Shaping a minibinder for ribosome-binding factor A

A single cysteine sits in the binding site on ribosome-binding factor A, a bacterial protein that helps the small ribosomal subunit mature. The site also takes in isoleucine-rich strands, several loops and a helix near the end of the chain. The binder is a helical minibinder of 91 residues. Every structure and binding effect described here is computed, and none is measured.

Target sequence: MTISINSIKPYKRSTRLSNQIQKILCSIFIKDMLIDNAIISITKVNLSSDIKLANVHISIFTSNNTDPSEILDRIIKEKKEIKYKMGLLLNAKYVPELKFHLDTSMKSYDEINNLLKK

Starting binder: SIEEEIEKIIEVGEKIVAKAKKEEDLEESQRLLIALFGFLFEILEKAKSKEDKKKVLEAAKELLELQKGLPEQYILQAKNAVKVIEKKANQ

The predicted pose of the binder on its target:
Amino acid sequence: MTISINSIKPYKRSTRLSNQIQKILCSIFIKDMLIDNAIISITKVNLSSDIKLANVHISIFTSNNTDPSEILDRIIKEKKEIKYKMGLLLNAKYVPELKFHLDTSMKSYDEINNLLKK
Amino acid sequence: SIEEEIEKIIEVGEKIVAKAKKEEDLEESQRLLIALFGFLFEILEKAKSKEDKKKVLEAAKELLELQKGLPEQYILQAKNAVKVIEKKANQ
Repeated sequence: MTISINSIKPYKRSTRLSNQIQKILCSIFIKDMLIDNAIISITKVNLSSDIKLANVHISIFTSNNTDPSEILDRIIKEKKEIKYKMGLLLNAKYVPELKFHLDTSMKSYDEINNLLKK
Repeated sequence: SIEEEIEKIIEVGEKIVAKAKKEEDLEESQRLLIALFGFLFEILEKAKSKEDKKKVLEAAKELLELQKGLPEQYILQAKNAVKVIEKKANQ
């Protein structure tokens, strides 16, 4: 008997949950985290296998040579409030802990520069 | 000129949106669209006149409009970028 597609096609709760978390966090950032002189975007959410930790990857564009890591530090200081708001909106048995990471995607910046030069 | 830079950004945005609508490399397409707002933000910092700042804000709104029909997270993040650009343009 071959391994059926259903036995190796996981309906991973973590995949659905990570998508829900990303949408919820985007809405929280728009509504409650408008930071002057910075564009803050969530690029990716990865859940740990036990779904207790959400790794949130954030892209930050700043003006006036402000260090993106300073903006990230401000987001980290609000982590408990962000998690609380997410928990109110997330219909899940367990609300994962949040860990924020700066997405320094230089490849995307270079790709755009090349497209703009053409 | 600012007008030429804006026109190129919108042209590139149209190409990226076309790829995203074909569901090709959606994560990378989102990063690229986010980066285009970053370039508009840089142009806004260089803008000296209210007229030029208004042109940048209108370009940001056009870039948001191009993304209608894409997944909600594209729209939400584009709306956030437009809000930041608008606030800066009005300073």

At the start, binder helix 1 meets target L115, L116 and K118. Helix 2 spans the target's last helix and its strands, while helix 4 lies against the cysteine, target C26, along with target I30 and I39. Each round makes substitutions in the best binder so far, called the baseline, and they are carried forward only if they improve on it.

Round 1. Is E to D at position 28 beneficial, detrimental or neutral?

Prediction: Neutral. In helix 2, binder E28 hydrogen bonds to target S108 but lies near the like charge of target E111. The shorter aspartate makes no lasting contact, so losing the bond may be offset by easing the repulsion. Binder K88 also loses its hydrogen bond to target N37.

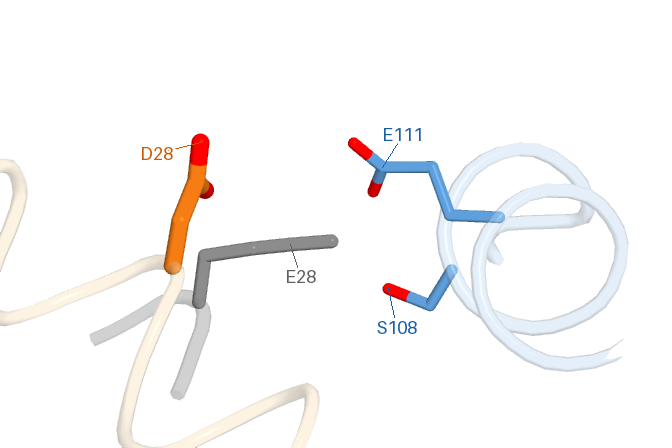
E to D at position 28 near target S108 and E111, with the old side chain gray, the new one orange and target residues blue. Throughout, dashed lines are the polar contacts of just the one model drawn; the text counts only contacts that most of the models share.

Round 2. Briefly, what does Q to I at position 77 do to binding?

Prediction: Impairs it. Binder Q77, in helix 4, rests against target C26 and S41 and hydrogen bonds to target S41 and the I42 backbone. Isoleucine has no polar group to offer and only grazes target S41 and I42, which probably explains the loss. The bond from binder K88 to target N37 disappears too.

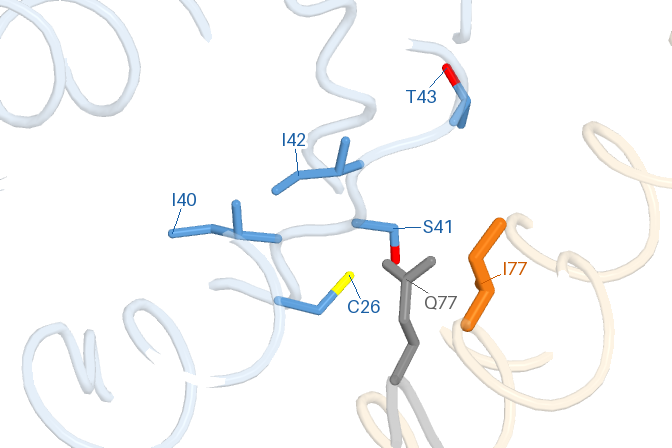
Q to I at position 77, with target C26, S41 and I42.

Round 3. Is K to E at position 88 an upgrade?

Prediction: No, a downgrade. Binder K88, near the end of helix 4, hydrogen bonds to target N37, which glutamate hardly reaches. Since that bond vanishes harmlessly in round 1, the likelier problem is a new negative charge near the loop carrying target D36.

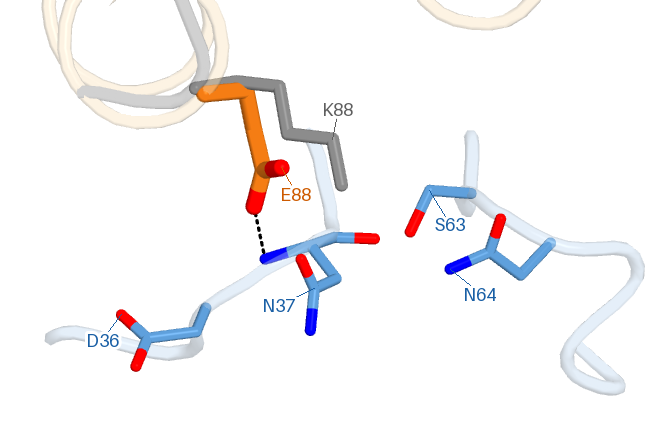
K to E at position 88, with target D36, N37, S63 and N64.

Round 4. Is the variant with F to W at position 41 and K to A at position 88 the better binder?

Prediction: No, comparable. In helix 2, tryptophan keeps the phenylalanine's contacts with target N37, I39, T62 and S63 and adds target A38. Alanine gives up the bond to target N37, and binder N80 loses its bond to the target I40 backbone. Gains and losses may cancel.

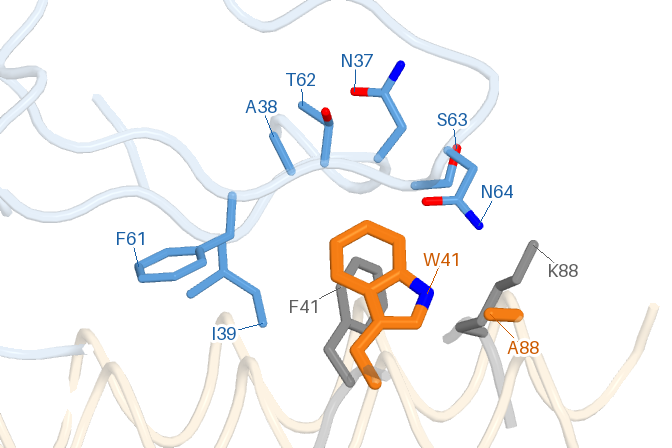
F to W at position 41 and K to A at position 88, with target N37, A38, I39, T62 and S63.

Round 5. Is binding gained or reduced with E to L at position 27?

Prediction: Reduced. Binder E27, early in helix 2, lies against target K44, whereas leucine finds no stable partner. An acidic side chain plausibly suits this lysine better than a hydrophobic one does.

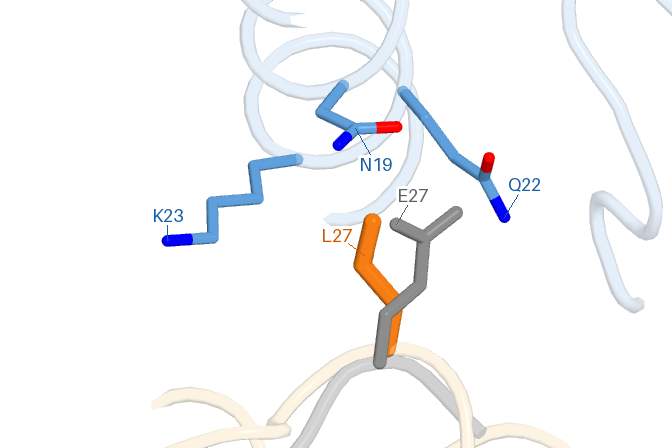
E to L at position 27, with the old binder overlaid on the new pose and target N19, Q22 and K23.

Round 6. Which label fits Q to E at position 73 with N to F at position 80: beneficial, detrimental or neutral?

Prediction: Detrimental. Both sit in helix 4. Position 73 only brushes target Q22 before, and target Q22 and K23 after. Phenylalanine spreads across target F29, I30, L34, I39 and I40, but gives up the asparagine's hydrogen bond to the target I40 backbone. The contacts do not settle which substitution is responsible.

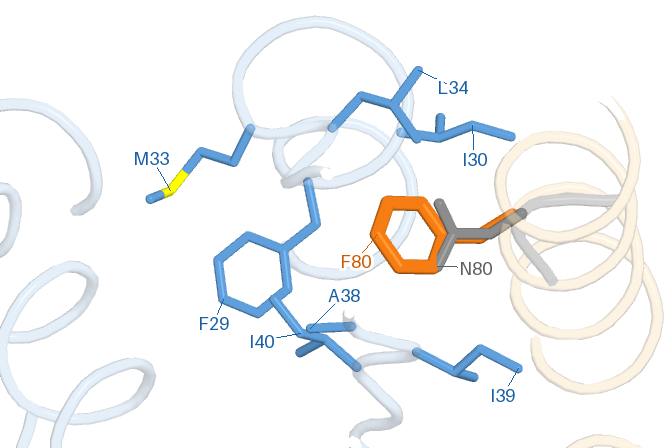
N to F at position 80, with target F29, I30, L34, I39 and I40.

Round 7. In short, how does E to Q at position 28 affect binding?

Prediction: No appreciable effect. Glutamine keeps the hydrogen bond to target S108 and removes the like charge beside target E111, while binder Q30 gains a bond to target Q22. These changes look helpful, so the contacts do not explain the flat result.

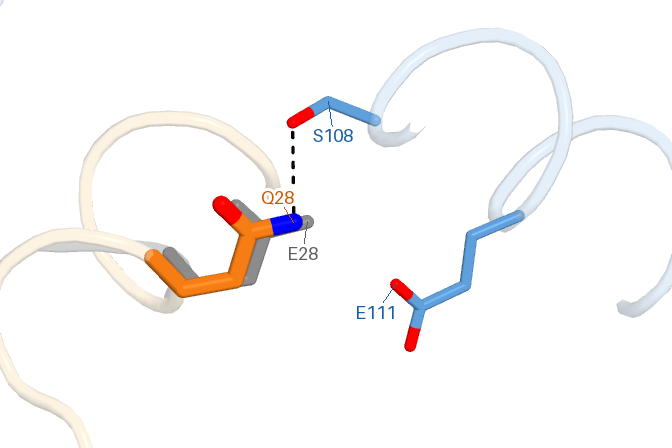
E to Q at position 28, with target S108 and E111.

Round 8. Is V to I at position 12 with E to K at position 27 an upgrade?

Prediction: No, a downgrade. In helix 1, position 12 trades target L115 for target L116. Lysine at 27 leaves target K44 and merely skims target Q22, and binder L76 slips off target C26. Round 5 makes the loss of binder E27 a reasonable suspect, though neither substitution is tested alone.

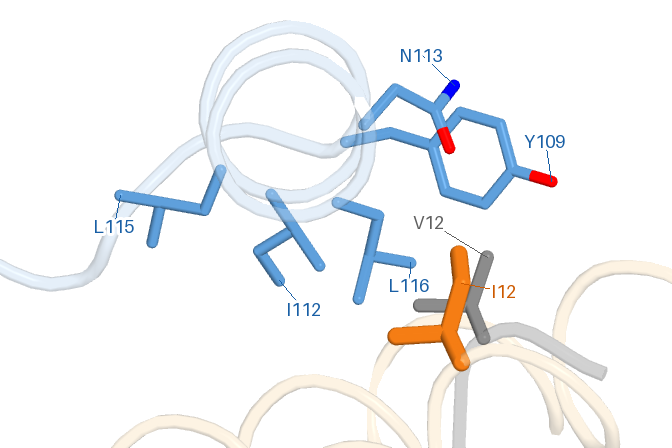
V to I at position 12, with target I112, L115 and L116.

Round 9. Does the variant with E to A at position 28 and I to V at position 85 bind better?

Prediction: No, worse. Alanine loses the bond to target S108, and the smaller valine in helix 4 scarcely reaches target I39, against which binder I85 sits. Position 28 loses its contacts without cost in round 1, so thinner packing on target I39 is the likelier cause, though unproven.

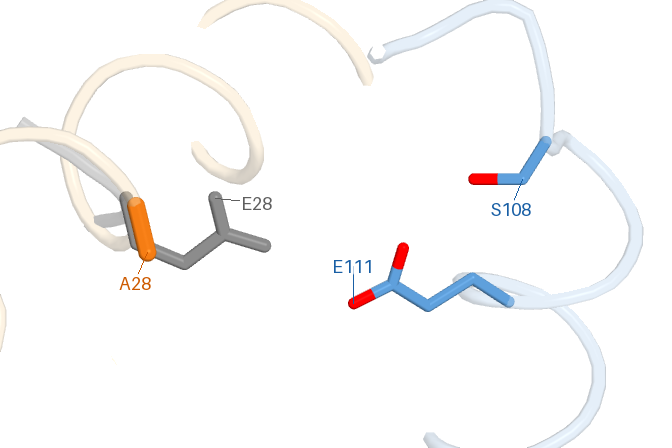
E to A at position 28, with target S108 and E111.

Round 10. Is binding gained or reduced with K to D at position 87?

Prediction: Reduced. Binder K87, in helix 4, forms a salt bridge with target D36. Aspartate holds no contact there, presumably because it is short and carries the same charge as the lysine's partner.

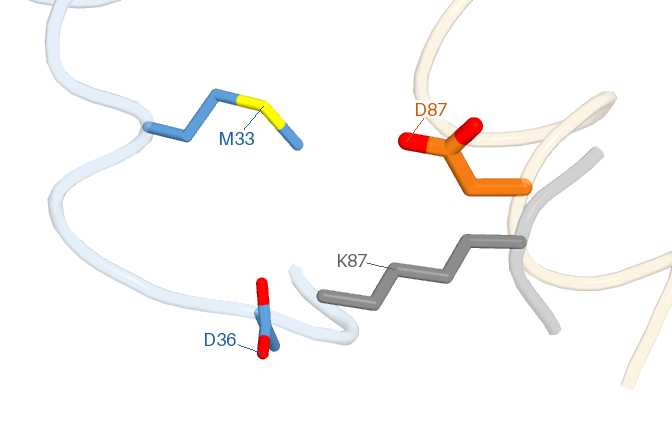
K to D at position 87, with target M33 and D36.

Round 11. Is K to A at position 8 with L to F at position 76 beneficial, detrimental or neutral?

Prediction: Detrimental. Binder K8, in helix 1, lies along target L116 and K118 and hydrogen bonds to the latter's backbone. Alanine retains only a faint touch on target L116. In helix 4, phenylalanine leaves the leucine's place on target C26 and I30 for target K23. Either loss could matter.

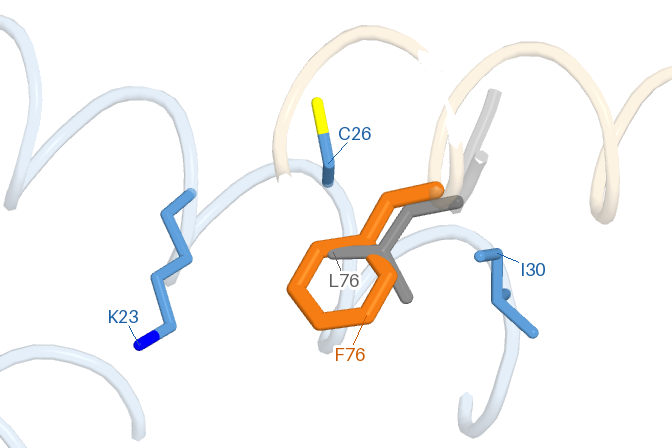
L to F at position 76, with target K23, C26 and I30.

Round 12. Briefly, what does L to F at position 76 do to binding on its own?

Prediction: Impairs it. Here the ring stays on target C26 and I30 and adds target S27, while binder K88 loses its bond to target N37. The substitution is thus unfavorable even with binder K8 intact. The contacts give no clear reason, but leucine may fit this helical surface better than a bulky ring.

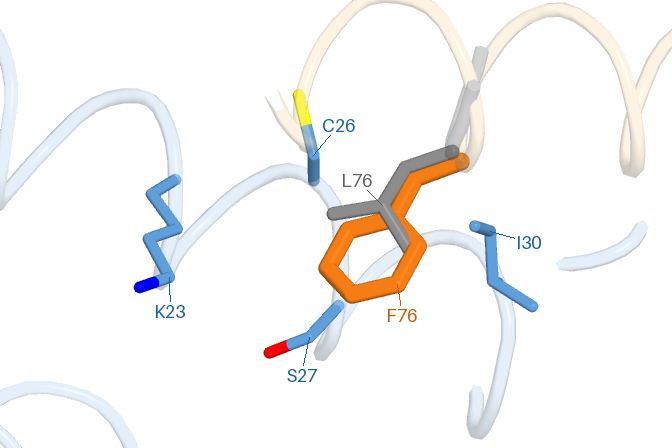
L to F at position 76, with target K23, C26, S27 and I30.

Round 13. Is N to Y at position 80 an upgrade?

Prediction: Yes, an upgrade. Binder N80 touches target I30 and bonds to the target I40 backbone. Tyrosine nestles among target F29, I30, M33, L34, I39 and I40 and hydrogen bonds to the backbone of target M33 and I35. Binder K83 also settles against target L34.

The ring probably covers a hydrophobic patch while its hydroxyl anchors it to the loop. The phenylalanine of round 6 lacks that hydroxyl, but its companion substitution clouds the comparison. Y80 joins the baseline.

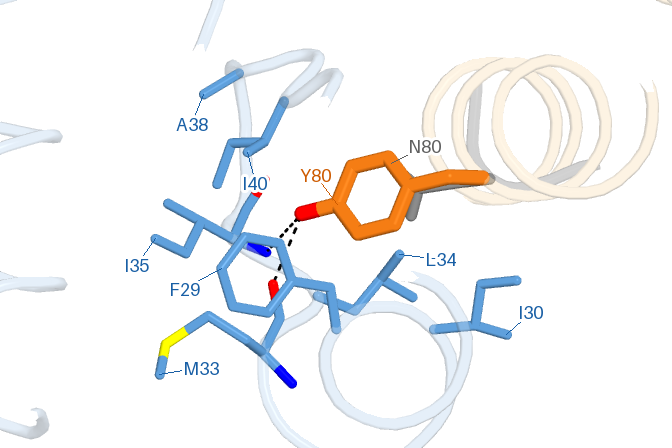
N to Y at position 80, with target F29, I30, M33, L34, I35 and I40.

Round 14. Is the variant with Q to Y at position 77 and K to R at position 83 the better binder?

Prediction: No, worse. Tyrosine exchanges the glutamine's hold on target I42 for contact with target I30 and a bond to the target I40 backbone. Further along helix 4, arginine loses most of the lysine's packing on target I30 and L34. The binder shifts, and although its F39 and F41 find new contacts, binder R31 loses its salt bridge to target D103 and binder I34 leaves target F61. The added bulk may be displacing the interface.

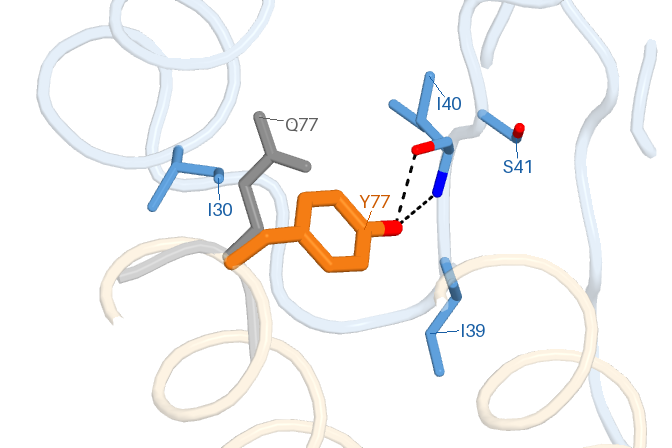
Q to Y at position 77, with the old binder overlaid on the new pose and target I30, I39, I40 and S41.

Round 15. Is binding gained or reduced with R to K at position 31 and K to R at position 87?

Prediction: Neither; it is about the same. In helix 2, binder R31 has a salt bridge to target D103 and a hydrogen bond to target S105, whereas lysine just leans on target T43. Arginine at 87 keeps the bridge to target D36 and adds a bond to the target L34 backbone, so the two may offset each other.

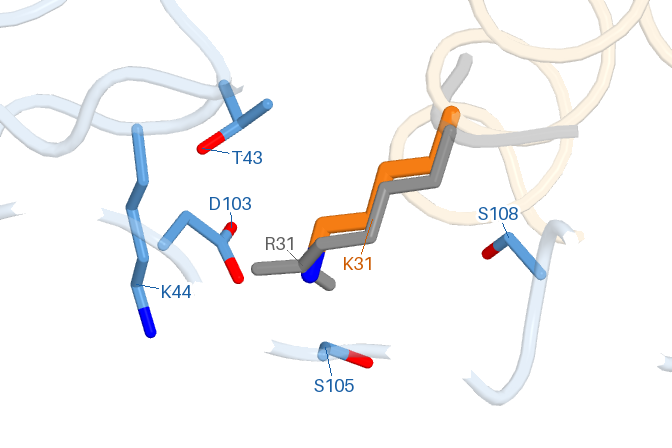
R to K at position 31, with target T43, D103 and S105.

Round 16. Which label fits I to Q at position 9 with L to K at position 32: beneficial, detrimental or neutral?

Prediction: Beneficial. In helix 1, glutamine rests on target L116 as isoleucine does. In helix 2, binder L32 lies against target S108, E111 and I112; lysine keeps the last of these contacts and forms a salt bridge with target E111. That pairing is a plausible source of the gain, but neither substitution is isolated.

Nearby, binder A35 and L36 gain contact with target I112 and L116, respectively. Binder Q77 moves its hydrogen bond from target I42 to target S41, and binder E72 loses a salt bridge to target K23. Both Q9 and K32 join the baseline.

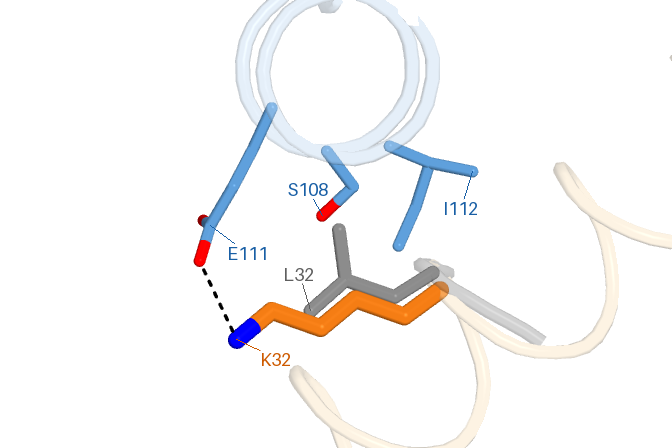
L to K at position 32, with target S108, E111 and I112.

Round 17. In short, how do V to R at position 12 and L to F at position 36 affect binding?

Prediction: No appreciable effect. Arginine gives up the valine's contact with target L115 and only skirts target N113, L116 and K117. In helix 2, phenylalanine keeps target L116 but loses target I112. Binder K8 and Q9 come away from target L116, while binder R31, I34 and E42 gain contacts with target S105, T43 and Y109, respectively, perhaps in compensation. The baseline stands.

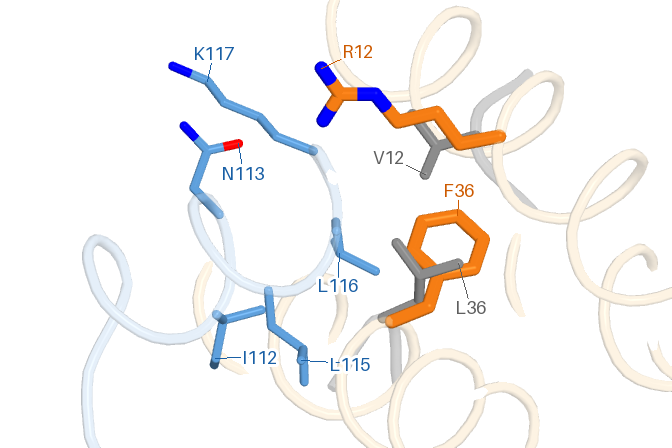
V to R at position 12 and L to F at position 36, with target I112, N113, L115, L116 and K117.

The best design overall comes from round 16 and is predicted to bind far better than the start, with a confidently modelled interface. It carries I to Q at position 9, L to K at position 32 and N to Y at position 80.

Final binder: SIEEEIEKQIEVGEKIVAKAKKEEDLEESQRKLIALFGFLFEILEKAKSKEDKKKVLEAAKELLELQKGLPEQYILQAKYAVKVIEKKANQ

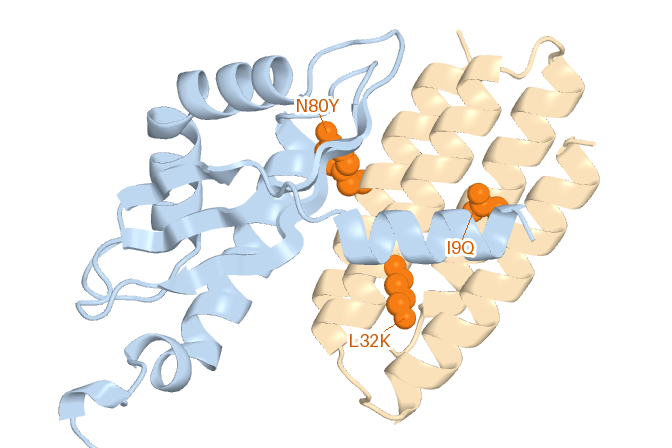
The final complex, with the target pale blue, the binder pale orange and the side chains that differ from the start as orange spheres.

On binder helix 4, the predictions favor tyrosine at 80, covering the hydrophobic patch around target F29, I30 and L34 and bonding to the target M33 backbone. They also favor leucine at 76 against target C26, glutamine at 77 to hydrogen bond with the target strand, and a positive side chain at 87 for target D36. Binder A81, V84 and I85 supply nonpolar cover for target I39.

Along the target's last helix, the favored design sets binder V12, A35, L36 and F39 against the hydrophobic face formed by target Y109, I112, L115 and L116. Lysine at 32, favored together with glutamine at 9, matches the charge of target E111 at the edge of that face. Binder position 28 tolerates glutamate, aspartate or glutamine.

The predictions argue against acidic residues at binder positions 87 and 88, leucine at 27, isoleucine at 77 and phenylalanine at 76. Extra hydrophobic bulk alone is no reliable gain: the favored side chains combine nonpolar packing with a polar tip that finds a partner on the target.